# Recognition of an RNA-binding S4 domain by a helical minibinder

The starting design is a 64-residue minibinder set against an RNA-binding S4 domain-containing protein from Verrucomicrobiota.

Target sequence: MRLDQWLWCVRLYKSRSIAVEAIRAGHVKIGDAETKPAREVHPGDVVHARVGDHVRVLKAIGAPRSRVSAREVPGFAEDLTPPPVPAPPPGLGEPMVARRPRGAGRPTKRERRQIDGLLGA

Starting binder sequence: SLLALFRRIQRAAARGDVDAVNRIYDAHLDAEEAMGKPSPEERAIMRRTNAFVDDFRERMERAQ

Predicted complex (target, then binder):
Amino acid sequence: MRLDQWLWCVRLYKSRSIAVEAIRAGHVKIGDAETKPAREVHPGDVVHARVGDHVRVLKAIGAPRSRVSAREVPGFAEDLTPPPVPAPPPGLGEPMVARRPRGAGRPTKRERRQIDGLLGA
Amino acid sequence: SLLALFRRIQRAAARGDVDAVNRIYDAHLDAEEAMGKPSPEERAIMRRTNAFVDDFRERMERAQ
């Protein structure tokens, strides 16, 4: 499945044309590389995509036949987006697939971005 | 050409063939990549095609 279609099918972008423009603008990378809309998505690909003011990180599990509901997305894309660095309260409308350390919307002391760059290494 | 592909998309949409619209839109996007920098006329066709496909898809989802 083409990357532009996959991004739309897993609901990362509102329309396929928006996904295409994002890829062409260099907002989407697989691994550390910019890519093309027609790039074929393979299981295990780690997609970094800028959506608005946020960067989303999705690992491809598979390619759905068509655009899936938000509830079905976890079967095709694993959300690896790092939790926000301890910062002002995040929006509480978090991605449905994402479960963060309990209290993801719970603010702690303001901490600058720091060690989160070592996120799973 | 982009115009020829857009006309094919319109014909597929007129018969309600969602799979054909998606397939021909793939071809439209591939042609865009192959052409390099589009002319102003080509950009206009691209915008019209995007708007048409988005509208068709919304209408088909609402009807089902």

The binder lays its second and third helices on an arginine-rich surface. From helix 2, D26, D30, E32 and E33 form salt bridges with target R2, R16 and R24, while Y25 and L29 rest against target R16 and V20. Helix 3 meets target W8, S15 and S17.

All structures and binding outcomes here are computed predictions, with no experimental measurements behind them. Each variant is built on and compared with the reference, the best design so far, which at first is the starting design.

## 1. L29Y

Binder L29, in helix 2, lies against target V20. Carrying L29Y, the binder is predicted to bind worse than the reference, so leucine stays. The variant has no dependable modelled placement, but a plausible reading is that tyrosine's larger, rigid ring fits poorly where a compact aliphatic group meets the valine.

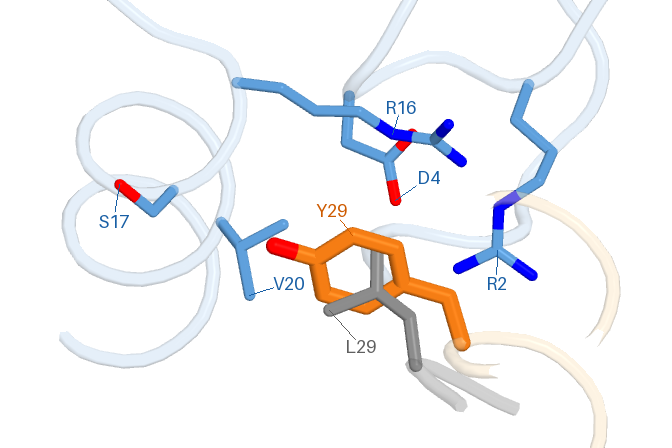
L29Y beside target R2, D4, R16, S17 and V20, with the old side chain gray, the new one orange and target residues blue. Each close-up shows one of several predicted models, with close polar atoms joined by dashes; a bond that most other predictions lack is treated as absent in the text.

## 2. D26Y

Binder D26, in helix 2, touches target R2 and forms a salt bridge with target R16. Once D26Y is made, the binder is expected to grip far more loosely than the reference, and the substitution is dropped. Tyrosine's contacts are uncertain. It probably fails by putting neutral bulk where two arginines favor a small anion.

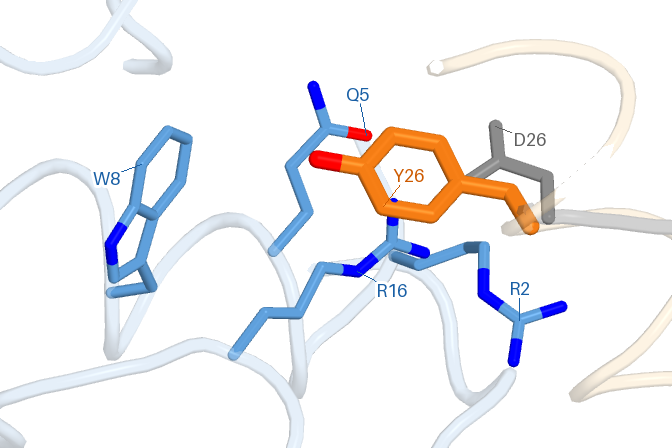
D26Y laid onto the earlier design's pose, with target R2, Q5, W8 and R16.

## 3. E33K

Further along helix 2, E33 pairs with target R24 and leans on target P37. In summary, E33K is a large predicted setback, and the reference stands. No reliable bound arrangement emerges. Reversing the charge presumably turns attraction to the arginine into repulsion.

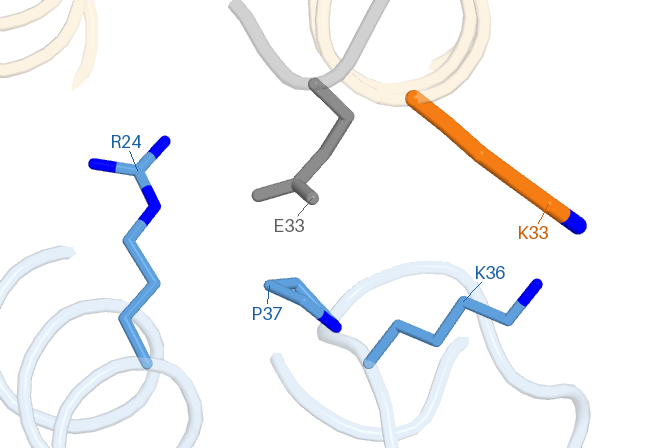
E33K with target R24, K36 and P37.

## 4. M46L

Binder M46, in helix 3, only grazes target R24. Adding M46L should make binding weaker, so methionine is retained. The variant cannot be placed with assurance, and so marginal a contact does not explain the loss. Branched leucine may fit the binder's own packing less well than flexible methionine.

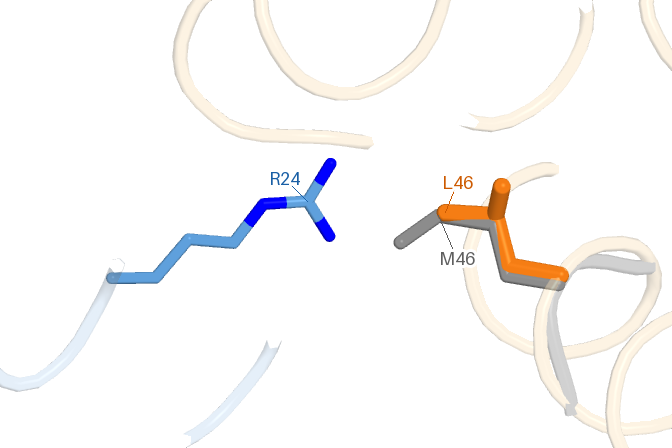
M46L laid onto the earlier design's pose, with target R24.

## 5. N50H

Binder N50, in helix 3, sits against target S17. Carrying N50H, the binder is predicted to bind better, and this variant becomes the reference.

Histidine keeps the contact with the serine. Elsewhere, binder D54 gains a hydrogen bond to the backbone of target S17, and binder R57 comes close to the like-charged target R16. The polar ring may seat helix 3 so that the new hydrogen bond outweighs that repulsion.

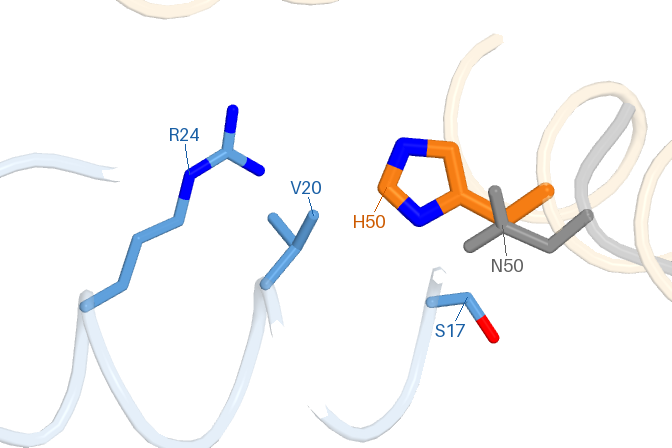
N50H with target S17, V20 and R24.

## 6. E32D

Binder E32, in helix 2, lies along target R24 and forms a salt bridge with it. Once E32D is made, the computed grip is far looser than that of the reference, so glutamate stays. The new geometry is unresolved. Since aspartate keeps the charge but is one methylene shorter, reach probably matters here, although its lower helix propensity may also contribute.

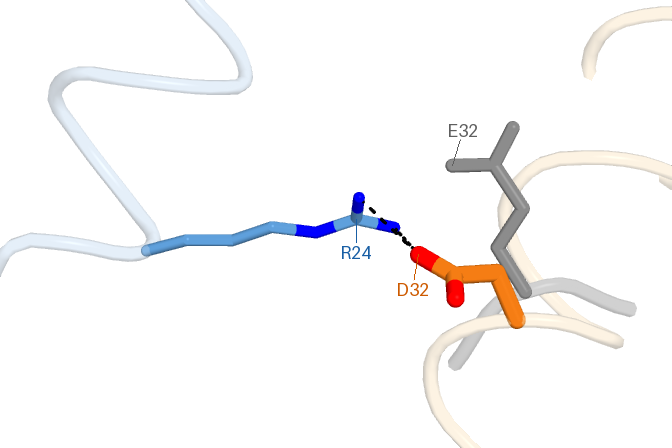
E32D with target R24.

## 7. D54A

From helix 3, D54 nestles against target S15 and hydrogen-bonds to target S15 and S17, including the latter's backbone. D54A amounts to a large predicted setback and is discarded. Modelling yields no trustworthy complex. A methyl group cannot accept hydrogen bonds, so the substitution likely removes a polar anchor for this helix.

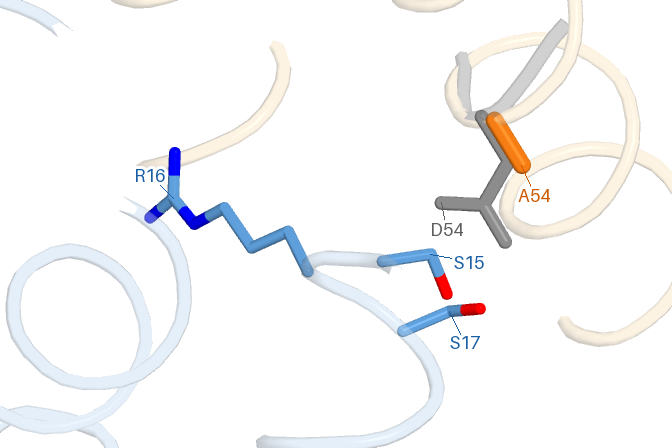
D54A laid onto the earlier design's pose, with target S15, R16 and S17.

## 8. L29E

In the current reference, binder L29 contacts target R2 as well as V20. Adding L29E should make binding much weaker, and leucine is again kept. Where the glutamate would settle is unclear. Despite the nearby arginines, burying a carboxylate against valine is probably costly. Taken with L29Y, this suggests a site for a moderately sized nonpolar group.

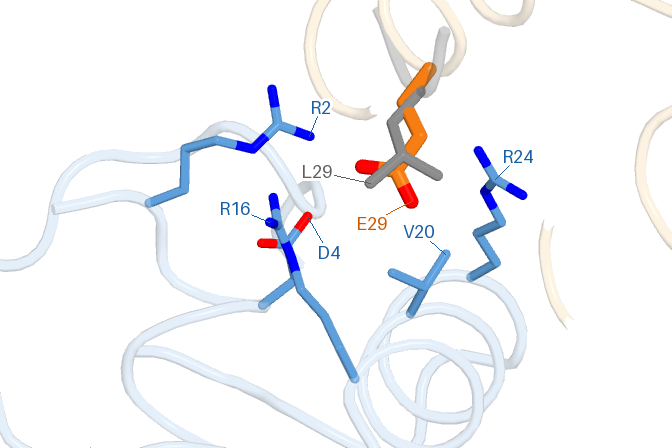
L29E laid onto the earlier design's pose, with target R2, D4, R16, V20 and R24.

## 9. E33P

Binder E33 still links helix 2 to target R24 and P37. Carrying E33P, the binder is predicted to bind far worse than the reference, which is unchanged. No well-defined binding mode is found. Proline removes the charge and lacks the amide hydrogen used in helical bonding, so both the salt bridge and the local backbone may suffer.

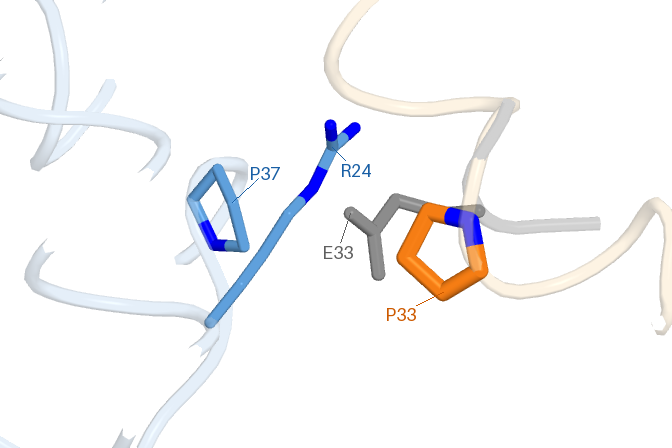
E33P laid onto the earlier design's pose, with target R24 and P37.

## 10. H50L

Binder H50, adopted in variant 5, rests on target S17. Once H50L is made, the binder is expected to hold the target far more loosely, so histidine remains. Leucine's contacts cannot be read reliably. Both asparagine and histidine are polar and end in a flat group, and a branched hydrocarbon may be a poorer neighbor for the serine.

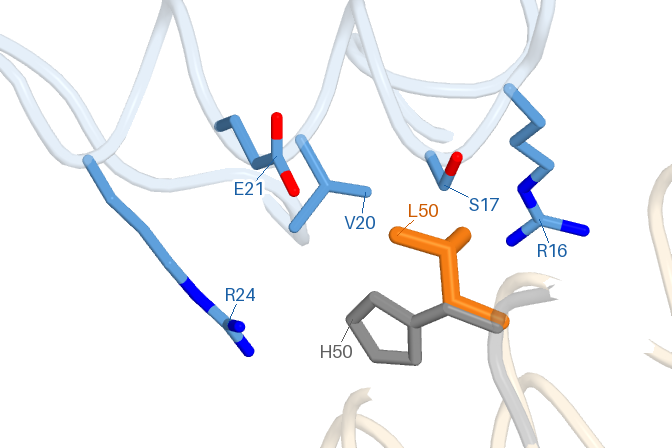
H50L laid onto the earlier design's pose, with target R16, S17, V20, E21 and R24.

## 11. E33N

This substitution puts a neutral amide in place of binder E33, the partner of target R24 and P37. The predicted verdict on E33N is a large setback, and glutamate is retained.

Asparagine hydrogen-bonds to target R24, but the salt bridge and the contact with target P37 are gone. A shorter, neutral partner seems insufficient. All three replacements tried here give up the negative charge, which points to it as the common cause.

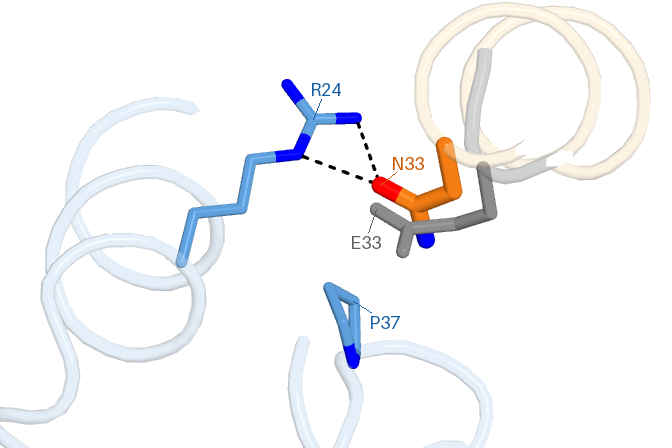
E33N with target R24 and P37.

## 12. E32K

Binder E32 supplies the other salt bridge to target R24. Adding E32K should weaken binding greatly, and the variant is set aside. Its position on the target is uncertain, but lysine would bring a positive charge toward the arginine. Together with E32D, the result suggests that this position needs both length and negative charge.

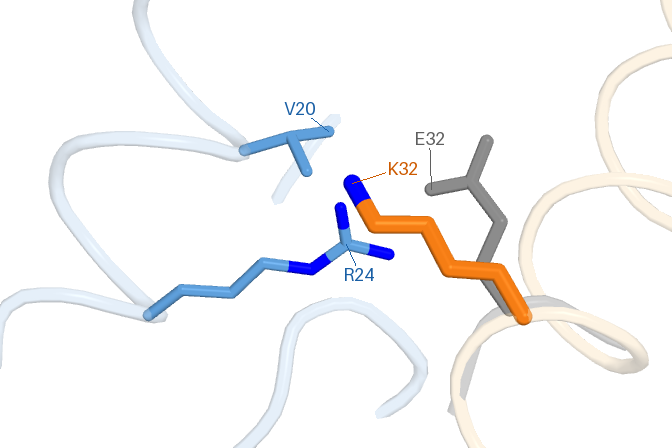
E32K laid onto the earlier design's pose, with target V20 and R24.

## 13. N22Q

Binder N22, in helix 2, makes only glancing contact with target R16. Carrying N22Q, the binder is predicted to bind better, and the substitution joins N50H in the reference.

Glutamine lies against target Q5 and forms a hydrogen bond with it. The extra methylene probably lets the same amide group reach a partner that asparagine cannot.

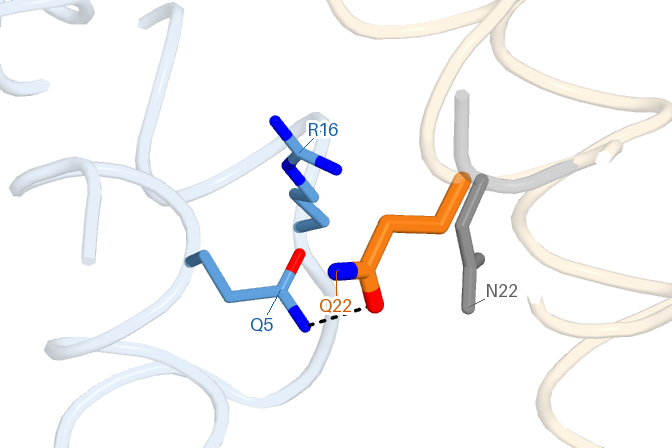
N22Q with target Q5 and R16.

## 14. R57N

Binder R57, in helix 3, rests on target W8 but also lies near the positive charge of target R16. Once R57N is made, the binder is expected to grip far more tightly, and the variant becomes the reference.

Asparagine preserves the tryptophan contact without the charge, so relief of repulsion is the likely reason. The surroundings also adjust: binder Q22 leaves target Q5 to hydrogen-bond with target R16, and binder D26 comes near the like-charged target D4.

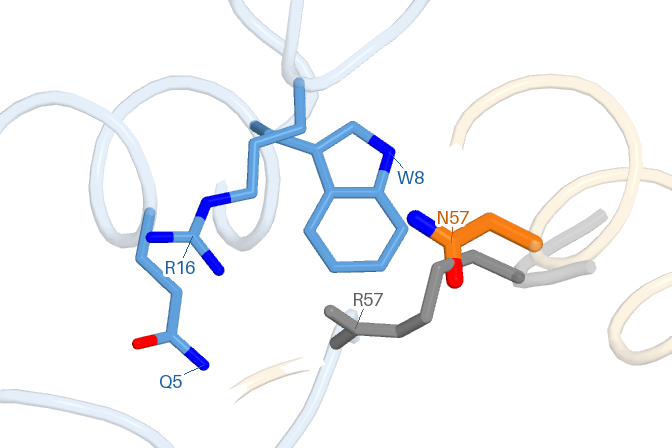
R57N with target Q5, W8 and R16.

## 15. D26W

Binder D26 now lies against target R2 and forms salt bridges with target R2 and R16, close to target D4. Overall, D26W is a large predicted setback, and aspartate stays. No credible bound geometry is obtained. As with tyrosine, the lost charge pairing and added bulk probably cost much more than any relief from the neighboring acid returns.

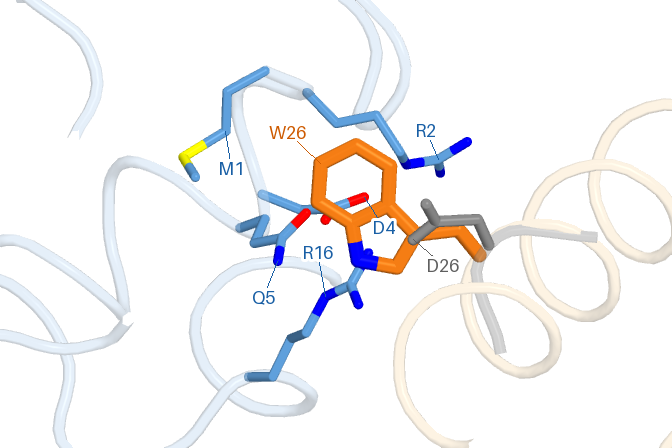
D26W laid onto the earlier design's pose, with target M1, R2, D4, Q5 and R16.

## 16. Y25S

Binder Y25, in helix 2, presses against target R16. Adding Y25S should make binding far weaker, so tyrosine is kept.

Serine finds no lasting partner, and the binder shifts on the target. Binder Q22 trades its hydrogen bond to target R16 for contact with target W8, binder L29 meets target R16 and S17, and binder D26 loses its packing and salt bridge with target R2. The aromatic ring appears to hold helix 2 in register for its neighbors.

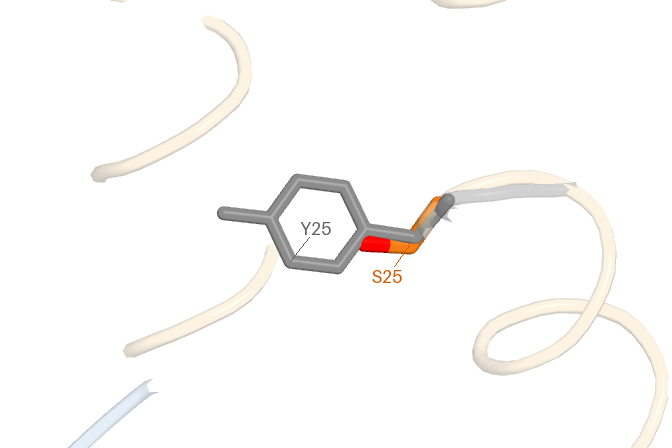
Y25S, with the earlier binder laid onto the variant's pose and no target residue near enough to be drawn.

## The final design and what the target favors

The best design is variant 14, which carries N22Q/N50H/R57N and is predicted to bind far better than the starting design.

Final binder sequence: SLLALFRRIQRAAARGDVDAVQRIYDAHLDAEEAMGKPSPEERAIMRRTHAFVDDFNERMERAQ

Its modelled interface is well defined. It also includes salt bridges from binder E61 to target R11 and R67, which cannot be assigned to any one substitution.

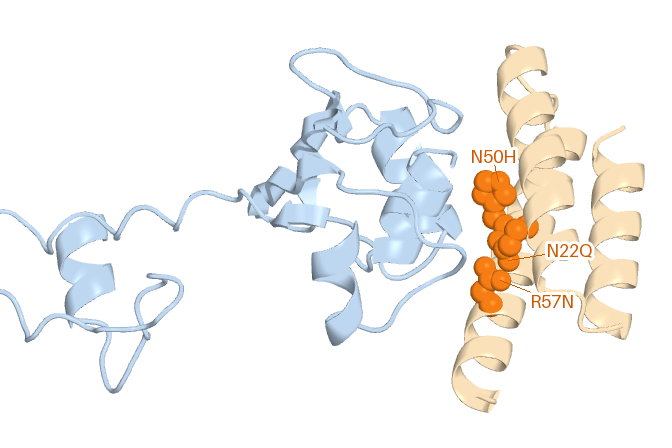
The whole final complex, with the target pale blue, the binder pale orange and side chains that differ from the start as orange spheres.

The predictions favor an acidic helix 2 matched to the target's arginines. Binder D26 pairs with target R2 and R16, and full-length glutamates at binder positions 32 and 33 engage target R24. Binder D30 and E61 add further salt bridges, though neither is tested by substitution. Among these charges, the binder does best with tyrosine at 25 against target R16, leucine at 29 against target V20, and the longer amide of glutamine at 22.

On helix 3, the predictions favor histidine at 50 and aspartate at 54 for the target's serines, and neutral asparagine at 57 beside target W8. Methionine is preferred to leucine at 46, for reasons that remain unclear.

They disfavor positive charge near target R16 or R24, aromatic bulk at binder position 26 or 29, and leucine at 50. They also penalize shortening or neutralizing the tested acids, removing the ring at 25, and placing a new acid on the nonpolar contact with target V20.